# Mutations in a minibinder designed against ycf27

The target was the putative transcriptional regulator ycf27 from Micromonosporaceae.

Target sequence: MNENLILIADDDADVRDLLSVSLEAAGFRAVGAKDGHTAARILTVAKPIGMITDVRMPAMNGMELCQLARSTPSVRDMAILMVSGNSHAYDVDAGMISGADGYLAKPLTPKDLVAELQNLISRRHPAA

Starting binder sequence: MKIDFRKIFEEMLAELEELRRQTDNPDDIRQIEKGIRKVREMMAYAGPDNPLDEEGELATRAYIRYMRRWIRRMRRRIRRRNQ

Computed backbone of the complex, before any changes:
């Protein structure tokens, strides 16, 4: 896995921009995908250490993307953080069943996002 | 020249409080109140008494763009519900 690369899967360009800037300020490199098909291709090629994915996206939704990552040996241990504009409890449960490690509801702040992602990466890869 | 982010955030708070008064939908109210809390957190972080480095200013500008669009989408949703 690429130790400082984060995949951002979200069809909202403003969200991708906010997340990219926030992650780069924290010392990560970020790569964006505007749909799940593109995100799935980046997963297999770039092998990021973490992914931030929206629940709802064109082509392949975030839950399907989580399931794909967990069934792909080269990235099945990557940290996965889901983000959503919907805060219903059943969406959180479904995301965790699909393989996500954490969940944040929009609207986001850079501080909350980076802190949670760093925590999830640390739990997956304690020897960084 | 330094940018005074406080005025921008104060304008956002006023806009969010106006939107809260325009809806009685519980989900809209919950999201707006969360937005108000997050903007107040950013006001404390990016206030004139806490100078930001270049990376902090860039992140704050990106947050402002994100929140303005989020507020605009919320306003459209509330207007649609009120029809």
């Amino acid at each position: 896995m690429n130790e400082n690369l984060i995949l951002i899967a979200d069809d909202d360009a403003d969200v991708r921009d906010l997340l990219s800037v926030s992650l780069e300020a924290a010392g990560f490199r970020a790569v964006g995908a505007k749909d799940g098909h593109t995100a799935a291709r980046i997963l297999t090629v770039a092998k990021p250490i973490g992914m931030i994915t929206d629940v709802r996206m064109p082509a392949m939704n975030g839950m399907e993307l989580c399931q794909l990552a967990r069934s792909t040996p080269s990235v099945r241990d990557m940290a996965i953080l889901m983000v959503s504009g919907n805060s219903h409890a059943y969406d959180v449960d479904a995301g965790m069943i699909s393989g996500a490690d954490g969940y944040l509801a929009k609207p986001l702040t850079p501080k909350d996002l980076v802190a949670e992602l760093q925590n999830l990466i640390s739990r997956r890869h304690p020897a960084a | 020249m330094k940018i005074d982010f406080r005025k921008i955030f104060e304008e956002m708070l006023a806009e969010l409080e106006e939107l809260r008064r325009q809806t009685d939908n519980p989900d809209d109210i919950r999201q707006i109140e969360k937005g108000i809390r997050k903007v107040r957190e950013m006001m404390a972080y990016a206030g004139p008494d806490n100078p930001l480095d270049e990376e902090g200013e860039l992140a704050t500008r990106a947050y402002i763009r994100y929140m303005r669009r989020w507020i605009r989408r919320m306003r459209r949703r509330i207007r649609r519900r009120n029809q």

All structures and outcomes described here were computed predictions, and no binding was measured.

## Trial 1

Glutamate 41, in the binder's second helix, was mutated to leucine. The starting design, serving as parent, could not be placed reliably on the target, so Glu41 had no assignable contacts. The mutation was expected to lower affinity and was dropped. The variant's placement was equally uncertain, leaving the result tentative and unexplained.

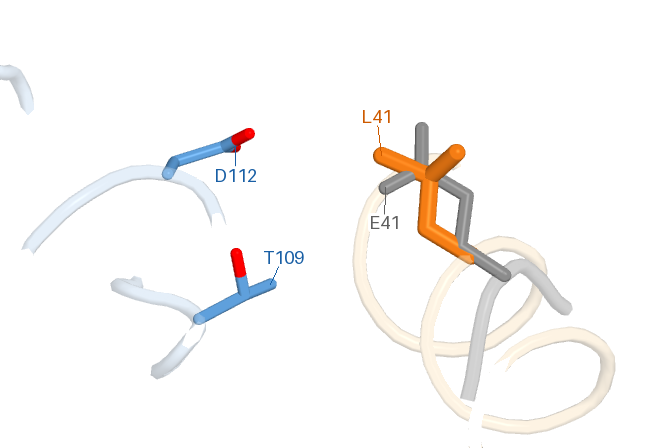
Glutamate 41 to leucine near target Thr109 and Asp112, with the old side chain gray, the new one orange and target residues blue. Here and below, any dashes link polar atoms that lie close in one sampled model; some don't hold up in repeat predictions, and the text doesn't count them.

## Trial 2

Leucine 58 to phenylalanine and arginine 65 to glutamine were combined in the binder's third helix, where the parent's contacts were likewise undefined. As far as predicted binding went, the pair was detrimental and was discarded. Again no dependable binding arrangement emerged, so neither mutation could be interpreted structurally.

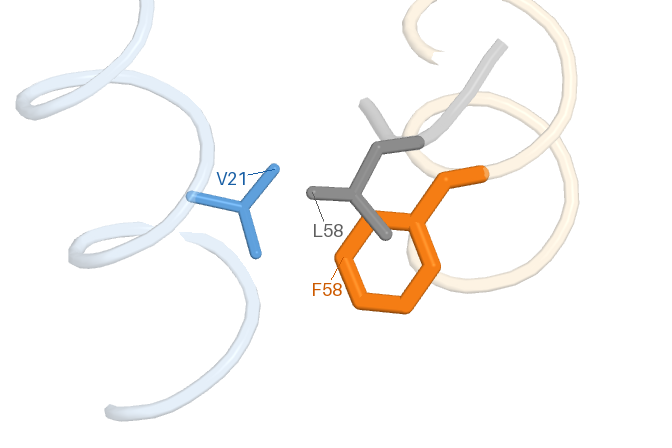
Leucine 58 to phenylalanine, shown with target Val21.

## Trial 3

Tyrosine 63, another third-helix residue without established contacts, was mutated to tryptophan. Computed against the parent, the outcome was strongly positive for binding, and the variant became the new parent.

The binder now adopted a defined position. Trp63 packed against target Leu18 and Pro110 and hydrogen-bonded to the backbone of Leu108. Its larger ring system probably anchored the helix by covering nonpolar surface while also offering a hydrogen-bond donor.

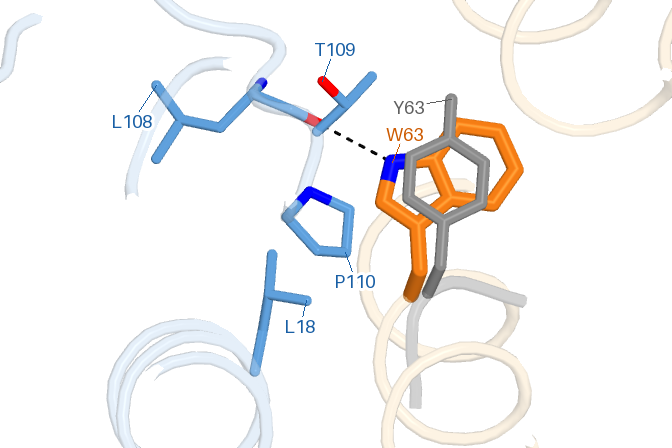
Tyrosine 63 to tryptophan, shown with target Leu18, Leu108, Thr109 and Pro110.

## Trial 4

Lysine 34 to histidine, in the second helix, was paired with glutamate 55 to glutamine, in the third. Lys34 had rested against target Pro107, and Glu55 against target Ala25. The pair was a predicted winner for binding, and both mutations were carried forward.

His34 kept the Pro107 contact and added hydrogen bonds to the target backbone at Ala105 and Pro107, while Gln55 stayed against Ala25. Elsewhere, binder Lys38 gained packing on Pro107, and binder Tyr66 lost packing on target Leu108. The new hydrogen bonds offered a plausible explanation, but removing negative charge near target Glu24 may also have helped, and neither mutation was tested alone.

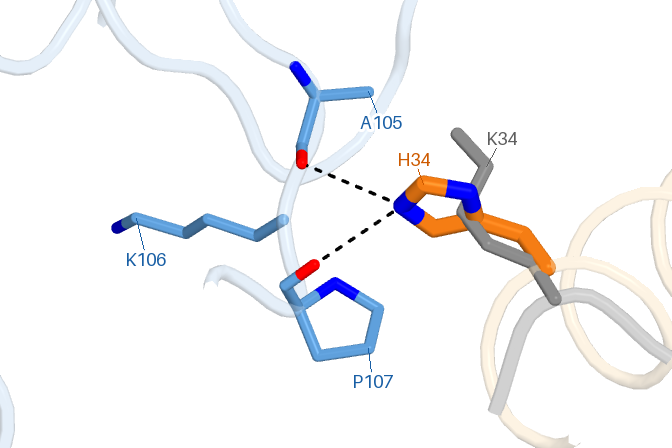
Lysine 34 to histidine, shown with target Ala105, Lys106 and Pro107.

## Trial 5

Alanine 59 to isoleucine and arginine 61 to lysine were introduced in the third helix. Ala59 had only grazed target Leu18, Val21, Ser22 and Pro110, and Arg61 had made no persistent contact. The variant was expected to bind more tightly than the parent and replaced it.

Ile59 packed against Val21, Ser22 and Pro110, although binder Trp63 gave up its own Pro110 contact. Lys61 did not engage the target. The branched, nonpolar isoleucine probably filled space that alanine had left open, though a contribution from Lys61 could not be excluded.

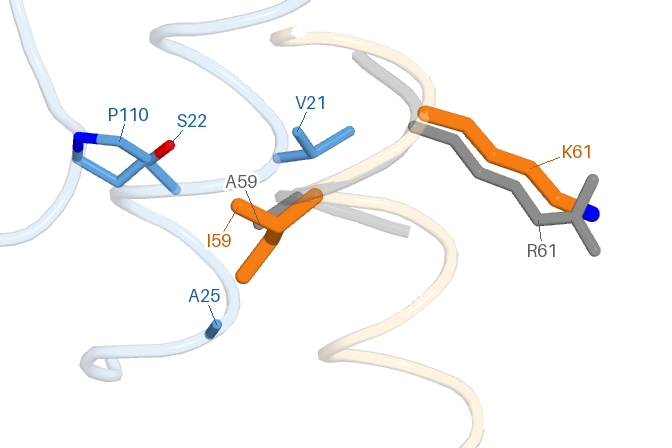
Alanine 59 to isoleucine and arginine 61 to lysine, shown with target Val21, Ser22, Ala25 and Pro110.

## Trial 6

Lysine 38 to proline and glutamate 41 to arginine were combined in the second helix. Lys38 had packed on target Pro107 and Thr109 and formed a salt bridge with Asp112, whose negative charge lay close to that of binder Glu41. In terms of modelled binding, the pair was a step backward and was not kept.

Pro38 retained the packing, and Arg41 took over the salt bridge. Binder Trp63 and Tyr66 gained contacts with target Pro110 and Leu108, respectively, but His34 lost its hydrogen bond to Pro107 and Met42 left Thr109. Proline, which lacks a backbone amide hydrogen, may have distorted the helix, although its effect was not isolated.

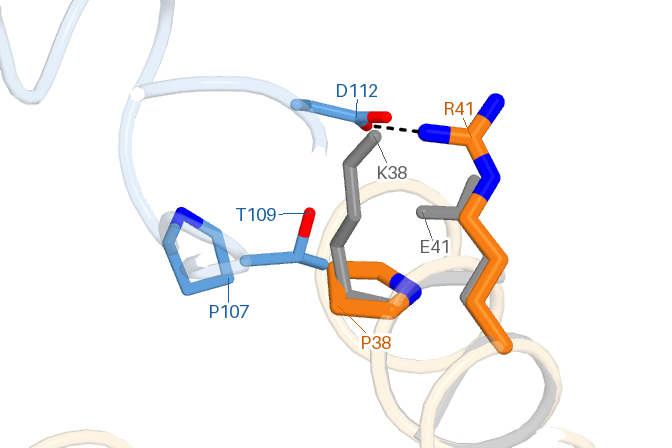
Lysine 38 to proline and glutamate 41 to arginine, shown with target Pro107, Thr109 and Asp112.

## Trial 7

Threonine 60, a third-helix residue with no lasting target contact, was mutated to serine. The mutation was expected to leave affinity essentially intact, and the parent was retained. Ser60 also stayed clear of the target, while binder Glu41 gained packing on target Thr109. The lost methyl group apparently mattered little here.

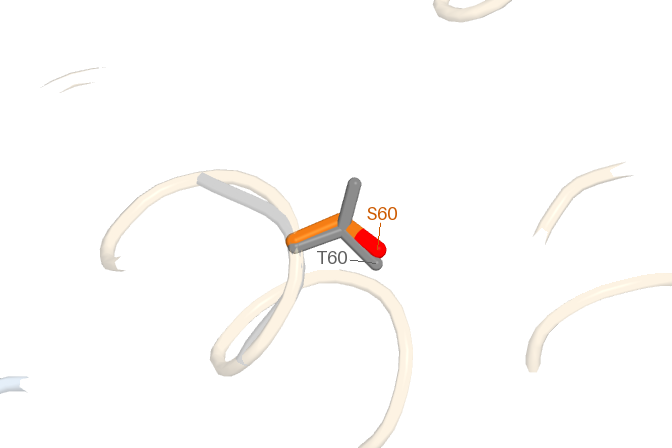
Threonine 60 to serine, with no target residue close enough to be drawn.

## Trial 8

Lysine 2 to proline, in the binder's N-terminal loop, accompanied tyrosine 66 to phenylalanine, in the third helix. Lys2 had not engaged the target, whereas Tyr66 had packed against target Val15, Leu18 and Pro107 and hydrogen-bonded to the Leu108 backbone. For predicted binding, the pair was neutral, and it was not adopted.

Pro2 made no stable contact. Phe66 preserved the packing but lacked the hydroxyl needed for the hydrogen bond, suggesting that the ring was the more important feature.

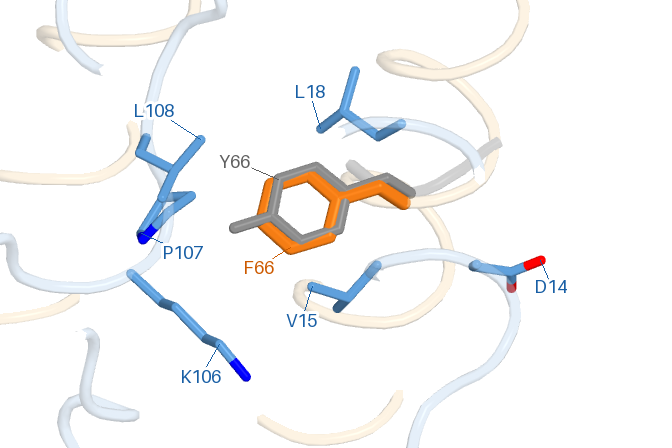
Tyrosine 66 to phenylalanine, shown with target Asp14, Val15, Leu18, Lys106, Pro107 and Leu108.

## Trial 9

Tyrosine 66 to phenylalanine was next made alone, altering the residue that packed on target Val15, Leu18 and Pro107 and bonded to the Leu108 backbone. The computed outcome was flat for binding, so the parent stood.

Phe66 kept those packing partners, added target Lys106 and again lost the hydrogen bond. The hydroxyl therefore seemed dispensable, perhaps because its bond only repaid the cost of removing it from water.

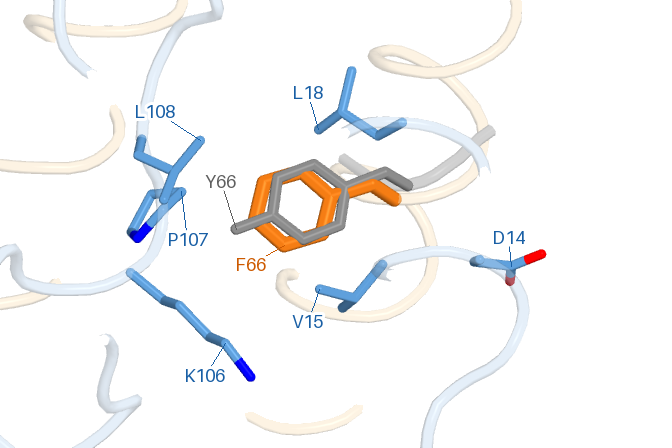
Tyrosine 66 to phenylalanine as a single mutation, shown with target Asp14, Val15, Leu18, Lys106, Pro107 and Leu108.

## Trial 10

Methionine 12 to phenylalanine, in the first helix, was combined with tyrosine 66 to phenylalanine. Met12 had no regular target partner, and Tyr66 held the contacts just described. The pair was judged neutral for predicted binding and was set aside. Phe66 behaved as it had alone, and Phe12 stayed out of the interface, which probably explained why it added nothing.

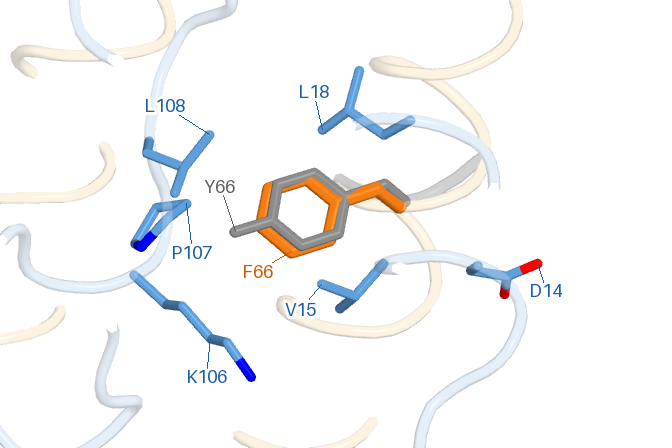
Tyrosine 66 to phenylalanine in the double mutant, shown with target Asp14, Val15, Leu18, Lys106, Pro107 and Leu108.

## Trial 11

Glutamate 41 to histidine was paired with methionine 67 to valine, in the third helix. Glu41 had sat near the like-charged target Asp112, and Met67 had packed against target Pro107. The variant was expected to bind more weakly than the parent and was dropped.

His41 only brushed target Lys111, and Val67 scarcely reached Pro107. Binder Trp63 regained target Pro110, and binder Arg65 gained packing and a salt bridge with target Asp14. Valine, shorter than methionine and less suited to helices, may have weakened the hold on Pro107, but His41 could also have been responsible.

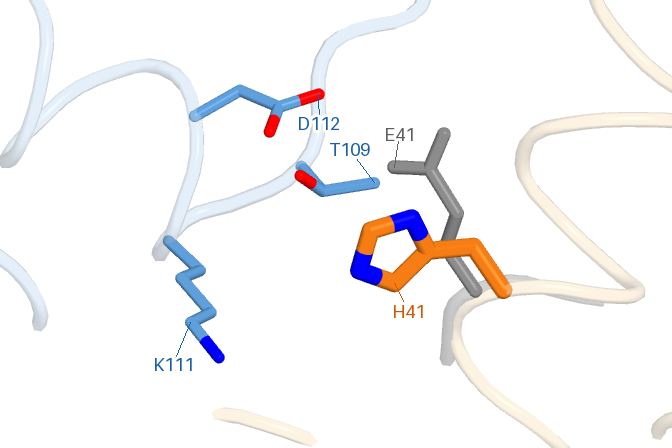
Glutamate 41 to histidine, shown with target Thr109, Lys111 and Asp112.

## Trial 12

Aspartate 28, early in the second helix and without a consistent target contact, was mutated to leucine. In predicted binding, this was neither a gain nor a loss, and the parent was kept. Leu28 found no partner either, so its nonpolar surface presumably had nothing on the target to cover.

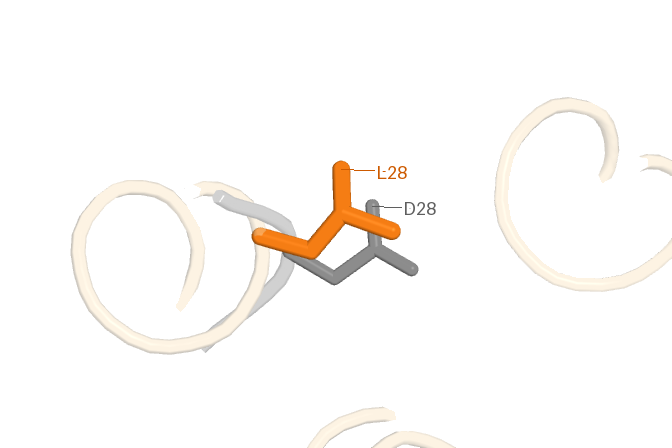
Aspartate 28 to leucine, with no target residue within drawing range.

## Trial 13

Glutamate 41 to leucine was combined with arginine 65 to histidine. Glu41 had been close to target Asp112, and Arg65 had formed a salt bridge with target Asp17. The mutations were expected to lower affinity and were not carried forward.

Leu41 packed on target Thr109, while His65 packed against and hydrogen-bonded to target Asp14. Binder Trp63 and Arg69 gained packing on Pro110 and Asp14, respectively. Losing the Asp17 salt bridge may have outweighed these additions, since histidine is shorter than arginine and mostly uncharged. However, every variant replacing Glu41 had also fared worse, which the contacts at that position did not explain.

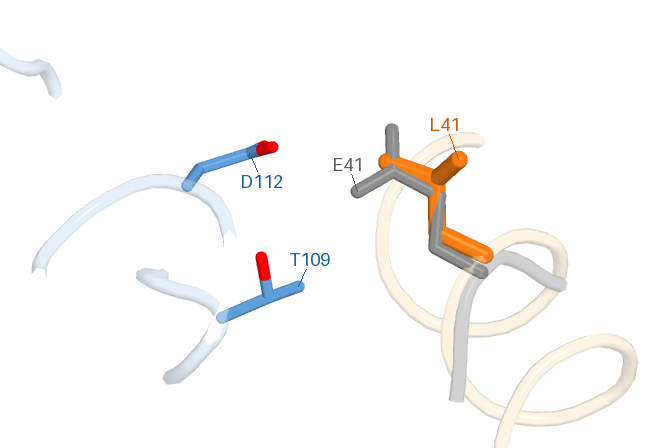
Glutamate 41 to leucine, shown with target Thr109 and Asp112.

## Trial 14

Arginine 37, in the second helix, was mutated to glutamine. It had held no sustained contact with the target. As far as modelled binding went, the mutation was neutral, and the parent remained. Gln37 was similarly unengaged, suggesting that this positive charge contributed little.

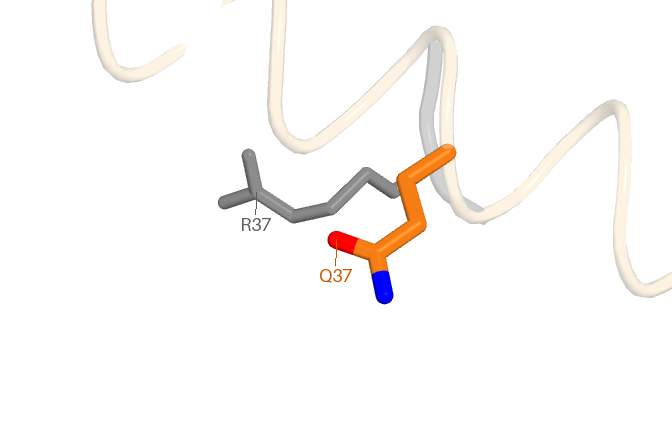
Arginine 37 to glutamine, with no target residue near enough to appear.

## Trial 15

Arginine 30 to glutamine and methionine 42 to asparagine were made together in the second helix. Arg30 had hydrogen-bonded to target Ser87, and Met42 had packed on target Thr109. The computed outcome was negative for binding, and both were discarded.

Gln30 made only glancing contact with Ser87, and Asn42 lost touch with the target. Binder Trp63 gained packing on Thr109 and Pro110, as did binder Tyr66 on Leu108. Both replacements were probably too short to maintain the original contacts, though their effects could not be separated.

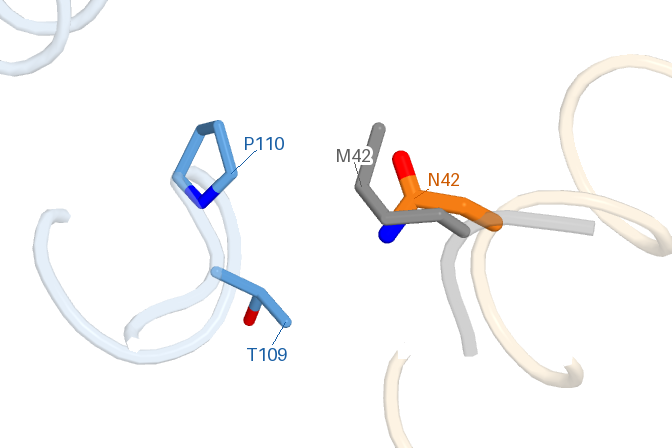
Methionine 42 to asparagine, shown with target Thr109 and Pro110.

## Trial 16

Glycine 35, which lay in the second helix and lightly touched target Pro107, was mutated to tryptophan. The mutation was a predicted loser for binding by a wide margin and was dropped.

Trp35 packed on Pro107, but binder His34 lost both its packing and its hydrogen bond there, and binder Lys38 lost its packing on the same proline. New contacts from binder Arg65 to target Asp14 and from binder Trp70 to target Lys106 did not compensate. The bulky ring probably crowded its neighbors off a target loop that glycine had let them approach.

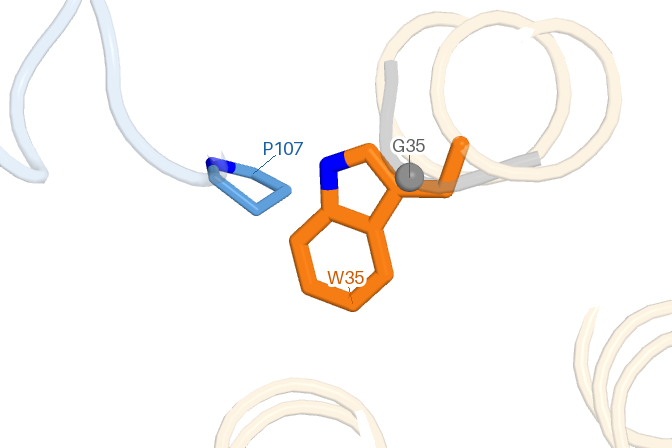
Glycine 35 to tryptophan, shown with target Pro107.

## Final design and interface requirements

The best design came from trial 5. It carried lysine 34 to histidine, glutamate 55 to glutamine, alanine 59 to isoleucine, arginine 61 to lysine and tyrosine 63 to tryptophan. It was predicted to bind far better than the starting design, with a confidently modelled interface.

Final binder sequence: MKIDFRKIFEEMLAELEELRRQTDNPDDIRQIEHGIRKVREMMAYAGPDNPLDEQGELITKAWIRYMRRWIRRMRRRIRRRNQ

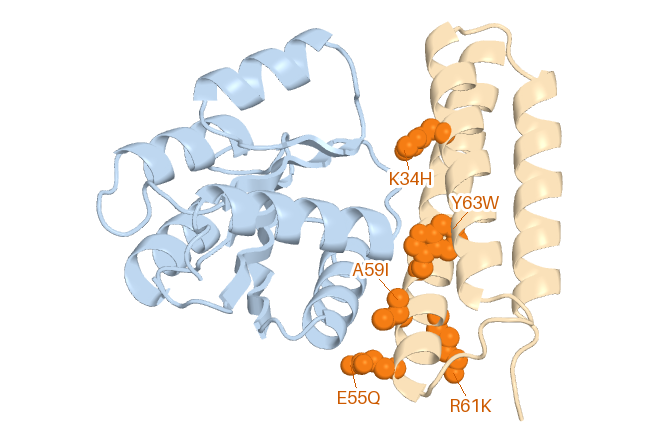
The whole final complex, with the target pale blue, the binder pale orange and side chains differing from the start as orange spheres.

The predictions favored nonpolar coverage of target Val15, Leu18, Val21, Pro107 and Pro110 by the binder's third helix. Tryptophan at binder position 63 had the clearest support, alongside isoleucine at 59 and either tyrosine or phenylalanine at 66. Leu58, Ala62, Met67 and Trp70 completed this surface.

Along the second helix, they favored backbone hydrogen bonding by His34, room left by Gly35, and long side chains at 30, 38 and 42. Positive binder residues complemented the target's aspartates: Lys38 paired with Asp112, Arg65 with Asp17, Arg69 with Asp12 and Asp14, and Arg73 with Asp12.

Bulk at binder position 35 was strongly disfavored. Proline at 38 and shorter residues at 30, 42, 65 and 67 appeared best avoided, although each was tested only in a pair. No variant replacing Glu41 improved predicted binding despite the nearby like charge, and mutations at the noncontacting positions 2, 12, 28, 37 and 60 offered no evident gain.